# Antibody Fv variants against a PLAT domain-containing protein

The target is a PLAT domain-containing protein from Bacteroidota.

Target sequence: MQELNDLELSLLEGLTAKYPQLQSHILFLKVSERKATGEGLDVTLEYVVFNNEFDDTNALFSNGENIEIKGLKEGLSYVIDVTMGQITSIEFSTYKEKWDGKLTDFKILKAE

Starting Fv, numbered sequentially along each chain: VH: QVQLVQSGAEVKKPGASVKVSCKASGYNFLHSPMHWVRQAPGQGLEWMGVIYPGSGRKKYNEKFRGKATMTSDTSASTAYMELSSLRSDDTAVYYCARMLRIDTDFSYWGQGTTVTVSS VL: DIVMTQSPSTLSASVGDRVTITCKASQDVNDWLAWYQQKPGKAPKLLISDASTLQSGVPSRFSGSGSGTEFTLTISSLQPDDFATYFCQQRQNVPYTFGQGTKLEIK

The two are predicted to dock like this:
Amino acid sequence: MQELNDLELSLLEGLTAKYPQLQSHILFLKVSERKATGEGLDVTLEYVVFNNEFDDTNALFSNGENIEIKGLKEGLSYVIDVTMGQITSIEFSTYKEKWDGKLTDFKILKAE
Amino acid sequence: QVQLVQSGAEVKKPGASVKVSCKASGYNFLHSPMHWVRQAPGQGLEWMGVIYPGSGRKKYNEKFRGKATMTSDTSASTAYMELSSLRSDDTAVYYCARMLRIDTDFSYWGQGTTVTVSS
Amino acid sequence: DIVMTQSPSTLSASVGDRVTITCKASQDVNDWLAWYQQKPGKAPKLLISDASTLQSGVPSRFSGSGSGTEFTLTISSLQPDDFATYFCQQRQNVPYTFGQGTKLEIK
């Protein structure tokens, strides 16, 4: 399993601004898979330390920020899945552009 | 212009299935989630779930898990909702709806599809 | 699930009246609250986002206020086109939930 990268951490901080009860989860998350999909990237997250606290949060979260990536004209959008209190995935999508799924040289642009 | 055009009204018998379609135009179908909302006659609105057409990822209102199945055809820019094992209390208008941007409110609605379940 | 409760369920008013509709959430939804207008046989129309943000093309006589668990939709001077049913809706947590509606009728 791999570490969260800076982009993933930044987006998760946005999530925890809306759902403060999830703040403590970030330290226990690792990336189990980053799967390029041709026009997107599916990041699957797993917890590495046992956590049995009950939480019934269910969300599909995005702050609506656009992510600028070198080589993409329109950048990326994203969504974070929270299911029954667990942060399960981050999905990145382009706007009809082919993309190899590599998160290099990014800049987060605030939504209007 | 964003348009969501739904399939026509359906009359079904109890126990049958129905598949409602929602054809999207005027925006990037792959990067905008599609939501489904129902309204029983004389009743309020119930959110049924959401599908992300690009990934196929879905989240259902637990009330409709096992009743509703959401799918999409990205080449046709069309979202589908199938209802199985229909009962009379599934009689409702079913809407597709989308947000202007991810995680905003529903700015765009289909015209609705009336599904009537009667013996 | 977060329960959204509107009051009143039915409101009778005359053209020119100031009307208010309230929406209460069973738990804190911050400002993740929308208001919709629905006329018979038509899909809902979004009026207010994020508790107070008026949507493009919606007349300025509509306003929204509140945060947390209590929210208000106000029509400052009722017009004939405003007779409809109004719904609040939270998007703090899935399932997203709607209030039961407030039917605004001509007196």

All structures and binding outcomes here are predicted by modelling, not measured.

## 1. VL position 91

Mutating R to H at position 91 of VL increases predicted affinity. The CDR-L3 arginine hydrogen-bonds to target K18 through its backbone but puts a positive charge beside that lysine. Histidine keeps the bond and adds another, probably relieving repulsion too. The pose shifts and several VH contacts change, so the benefit may not be purely local. This mutant becomes the best design so far.

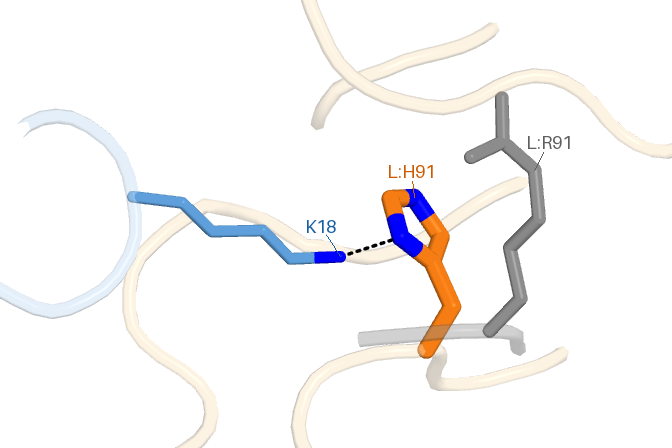
R to H at VL position 91 beside target K18, with the old side chain gray, the new one orange and target residues blue. Here and below, any dashes link polar atoms that lie close in one sampled model; a bond that most other predictions lack is treated as absent in the text.

## 2. VH position 31

With H to N at position 31 of VH, computed binding is about the same. Histidine in CDR-H1 rests against target N66 and S77, whereas asparagine only grazes them and G64. That packing seems to contribute little here. Histidine stays.

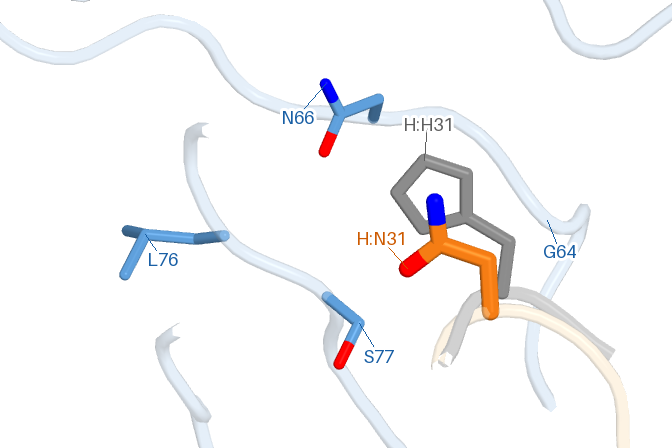
H to N at VH position 31, near target G64, N66 and S77.

## 3. VH position 57

The R to T mutation at position 57 of VH is predicted to impair binding. Arginine in CDR-H2 forms salt bridges with target D81 and E91. Threonine still touches target L60 and hydrogen-bonds to E91, but a neutral hydroxyl is probably a poor substitute for a positive charge between two acids. The mutation is dropped.

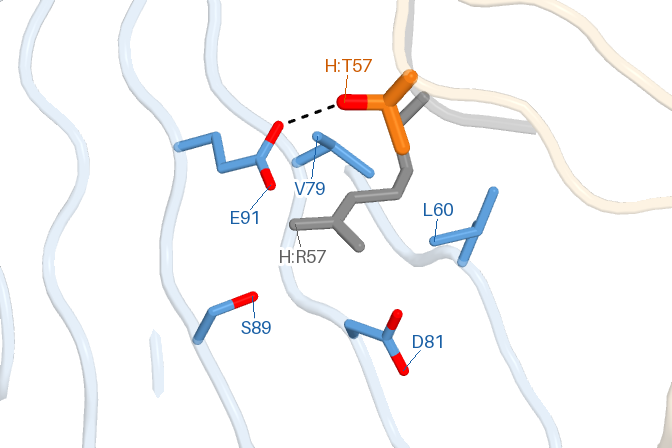
R to T at VH position 57, near target L60, D81 and E91.

## 4. VH position 59

Computed binding goes down sharply with K to V at position 59 of VH. This CDR-H2 lysine forms a salt bridge with target D81, hydrogen-bonds to N58, T83 and the V82 backbone, and lies along N58, A59 and L60. The short, nonpolar valine retains only the L60 contact. Losing the polar network likely explains the large penalty, and lysine is kept.

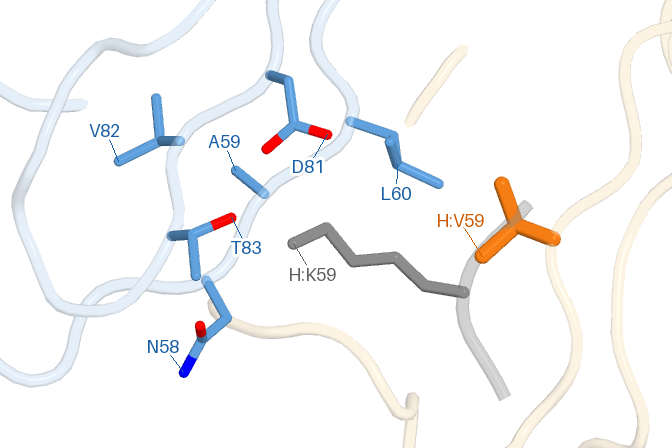
K to V at VH position 59, with target N58, L60, D81, V82 and T83.

## 5. VH position 50

The mutant with V to Y at position 50 of VH comes out behind in the prediction. Tyrosine makes fuller contact with target L60, which valine only brushes. However, the pose shifts, separating VH L30 from target Y95, VH H31 from target N66 and VH G54 from target S93. The ring may be too bulky for this CDR-H2 site, so valine remains.

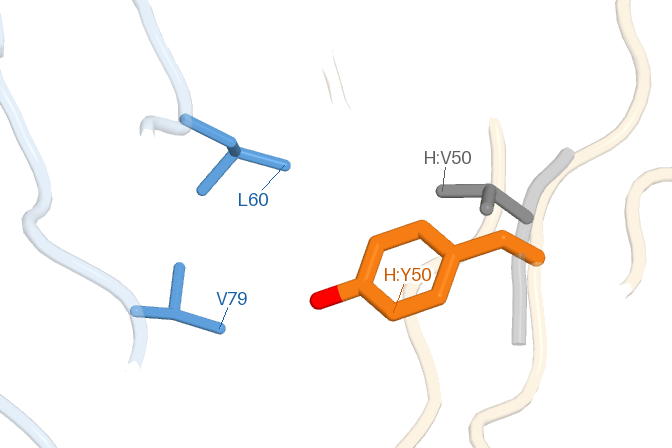
V to Y at VH position 50, near target L60 and V79, with the old binder overlaid on the new pose.

## 6. VH position 57

Predicted affinity decreases with R to Y at position 57 of VH. The ring lies against target L60 and V79 but cannot form arginine's salt bridges with D81 and E91. Added hydrophobic contact apparently does not repay the lost charge, and the mutant is set aside.

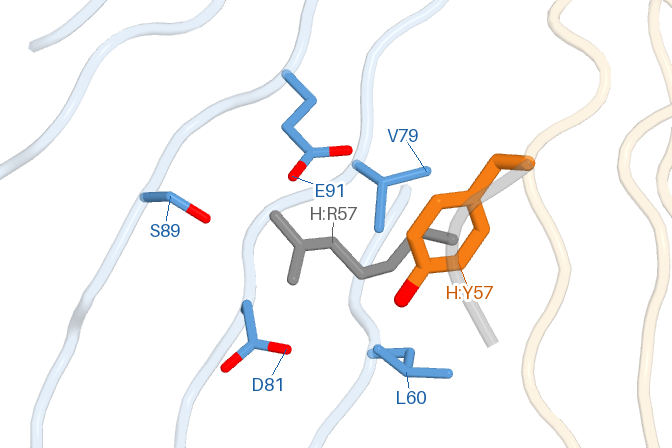
R to Y at VH position 57, among target L60, V79, D81 and E91.

## 7. VH position 57

Changing R to K at position 57 of VH is predicted to improve binding. Lysine preserves both salt bridges and the contact with target L60, and also packs against D81 and E91 themselves. Its slimmer side chain may seat the same charge more snugly between the acids. This mutant, which also carries VL H91, is now the best design so far.

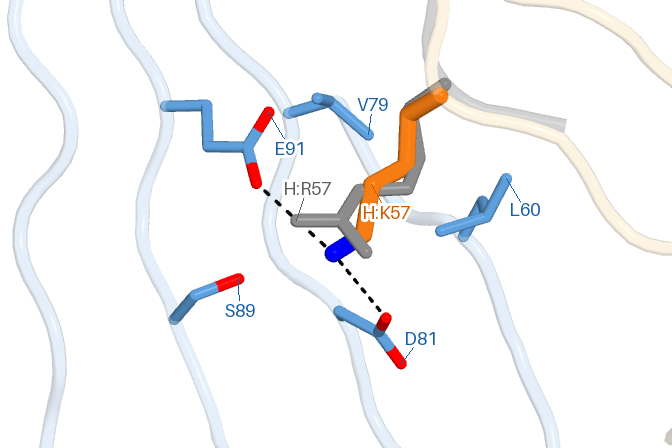
R to K at VH position 57, beside target L60, D81 and E91.

## 8. VH position 30

The L to K mutation at position 30 of VH comes out far behind in the prediction. Leucine in CDR-H1 leans on target Y95 while its backbone hydrogen-bonds to S77. Lysine still touches Y95 but trades the S77 bond for packing against T94 and a bond to its backbone. Two contacts elsewhere also disappear. A hydrophobic side chain may position this loop better, and leucine is retained.

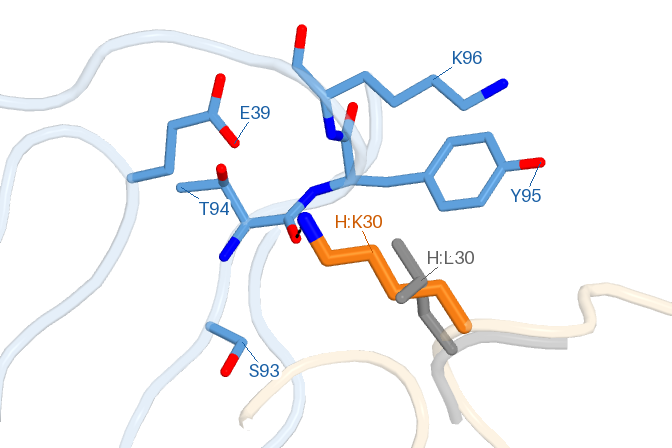
L to K at VH position 30, near target T94, Y95 and K96.

## 9. VH position 57

With K to Q at position 57 of VH, computed binding goes down. Glutamine still reaches target L60 and E91 but forms neither salt bridge. Threonine, tyrosine and glutamine all trail the positive residues they replace, which points to charge as the main requirement. Lysine stays.

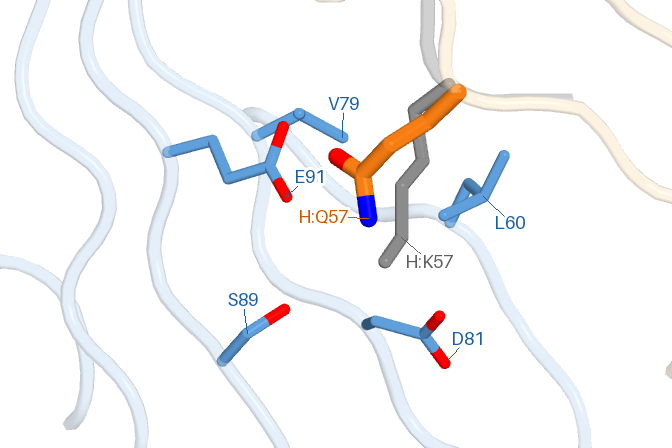
K to Q at VH position 57, with target L60, D81 and E91.

## 10. VH position 55

Mutating S to Y at position 55 of VH decreases predicted affinity. A hydrogen bond from the serine backbone to target S93 gives way to simple packing, and VH H31 loses touch with target N66. The large ring plausibly disturbs the close approach of CDR-H2. The mutation is not carried forward.

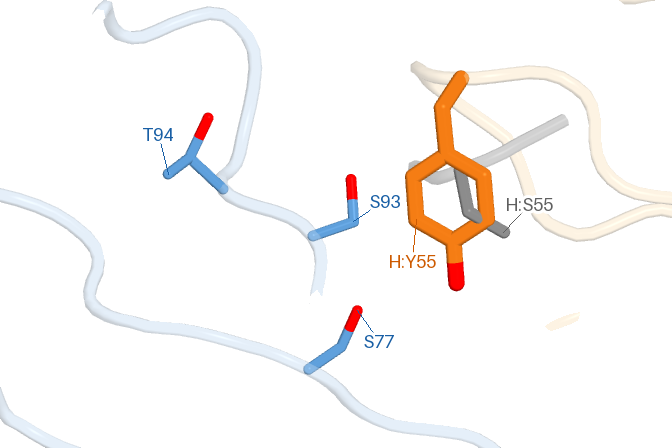
S to Y at VH position 55, near target S77, S93 and T94, with the old binder overlaid on the new pose.

## 11. VL position 32

The W to A mutation at position 32 of VL leaves predicted affinity essentially unchanged. Tryptophan in CDR-L1 sits against target K18, whereas alanine makes no lasting contact. VH H31 again parts from target N66, suggesting that neither contact is essential. The best design so far keeps tryptophan.

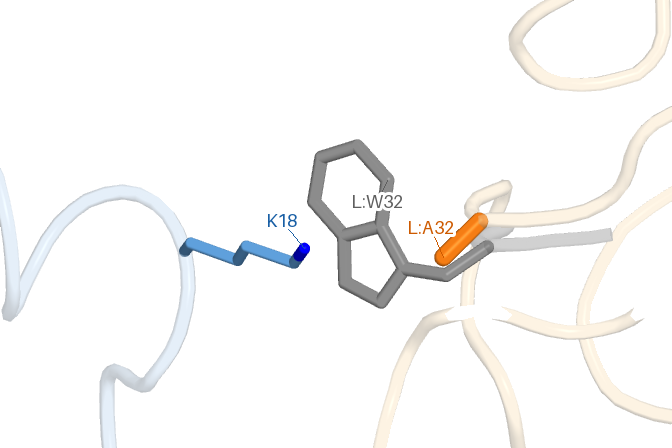
W to A at VL position 32, beside target K18.

## 12. VL position 93

Changing N to R at position 93 of VL is predicted to impair binding severely. The CDR-L3 asparagine hydrogen-bonds to the backbone of target D56 and N58 and nestles against T57 and N58. Arginine replaces all of this with a salt bridge to D56, and the pose shifts. A compact amide seems to suit this target loop much better than a long, charged side chain. Asparagine is kept.

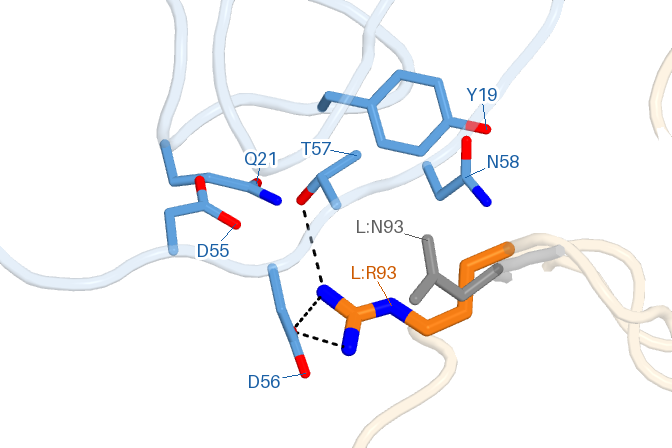
N to R at VL position 93, near target D56, T57 and N58.

## 13. VH position 52

Predicted affinity decreases with Y to I at position 52 of VH. Isoleucine maintains packing against target L60 and V79 but loses the hydrogen bond to the L60 backbone. Nearby in CDR-H2, VH S55 switches from target S93 to E91, and VH K57 no longer packs against target D81. Hydrophobic contact alone appears insufficient, and tyrosine remains.

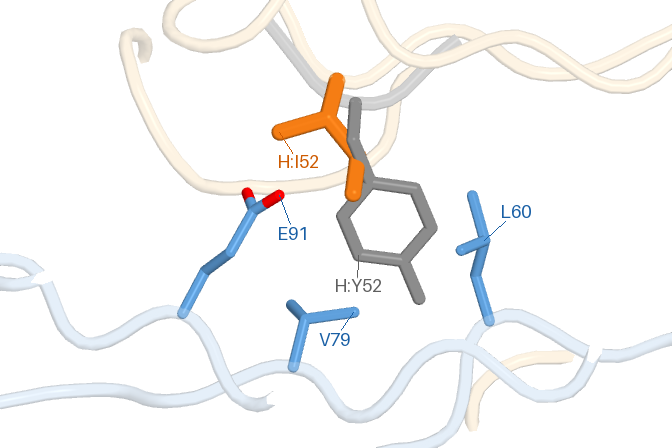
Y to I at VH position 52, near target L60, V79 and E91, with the old binder overlaid on the new pose.

## 14. VH position 54

Computed binding goes up sharply with G to P at position 54 of VH. Glycine only skims target S93, while proline presses against it. VH Y52 exchanges its contacts with target L60 for a hydrogen bond to S77, and VH V50 now meets L60. VH H31 leaves target S77 and bonds to the G64 backbone. Proline may stiffen CDR-H2 in a favorable shape, though the contacts alone cannot establish this. The mutant becomes the best design so far.

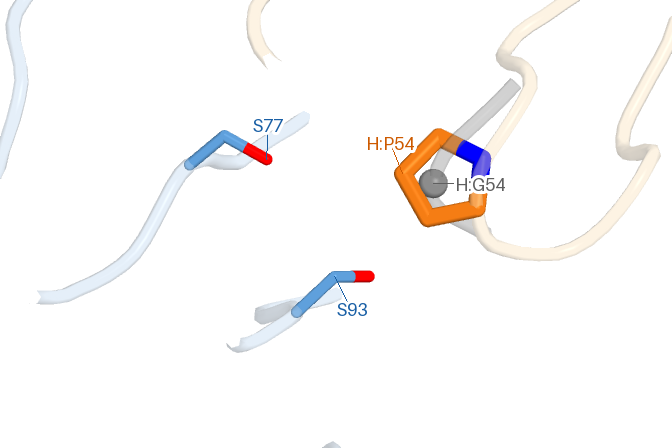
G to P at VH position 54, beside target S77 and S93.

## 15. VH position 101

The mutant with R to Y at position 101 of VH comes out about level in the prediction. The CDR-H3 arginine has no persistent partner, and tyrosine reaches target A111. This contact near the chain's end seems to add little, and the mutation is not adopted.

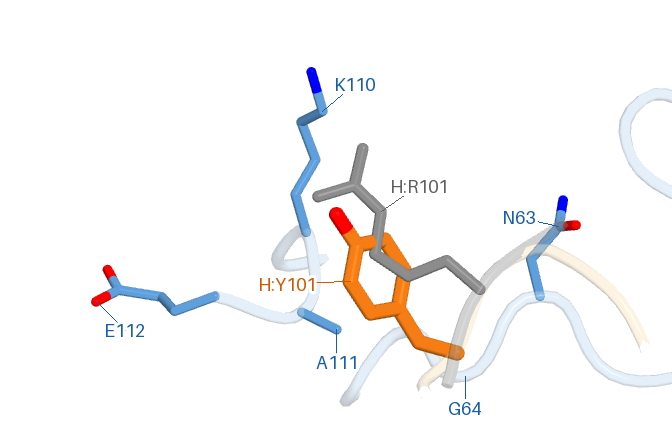
R to Y at VH position 101, near target K110, A111 and E112.

## The final design and what the predictions favor

The best design overall is mutant 14, which combines R to H at VL position 91, R to K at VH position 57 and G to P at VH position 54. Its modelled interface is confident, and it comes out far ahead of the start in the prediction.

Final sequence: VH: QVQLVQSGAEVKKPGASVKVSCKASGYNFLHSPMHWVRQAPGQGLEWMGVIYPPSGKKKYNEKFRGKATMTSDTSASTAYMELSSLRSDDTAVYYCARMLRIDTDFSYWGQGTTVTVSS VL: DIVMTQSPSTLSASVGDRVTITCKASQDVNDWLAWYQQKPGKAPKLLISDASTLQSGVPSRFSGSGSGTEFTLTISSLQPDDFATYFCQQHQNVPYTFGQGTKLEIK

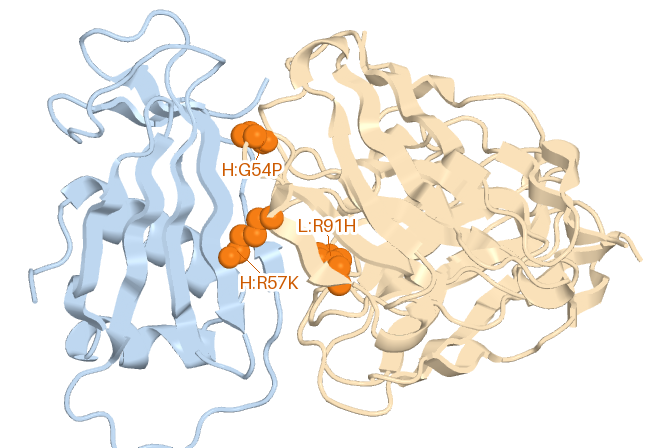
The final complex, with the target pale blue, the binder pale orange and side chains that differ from the start as orange spheres.

The predictions favor an interface carried largely by CDR-H2. Target D81 and E91 call for positive charge, best supplied among the tested residues by lysines at VH 57 and 59. Around them, the preferred residues are a hydrogen-bonding tyrosine at VH 52, proline at VH 54 against target S93, and small side chains at VH 50 and 55. Further support comes from leucine at VH 30 against target Y95, asparagine at VL 93 along the backbone of target D56 and N58, and histidine at VL 91 beside target K18.

The predictions argue against neutral residues at VH 57 or 59, bulky rings at VH 50 or 55, and long positive side chains at VH 30, VL 91 or VL 93. VH 31, VH 101 and VL 32 each tolerate the one substitution tried.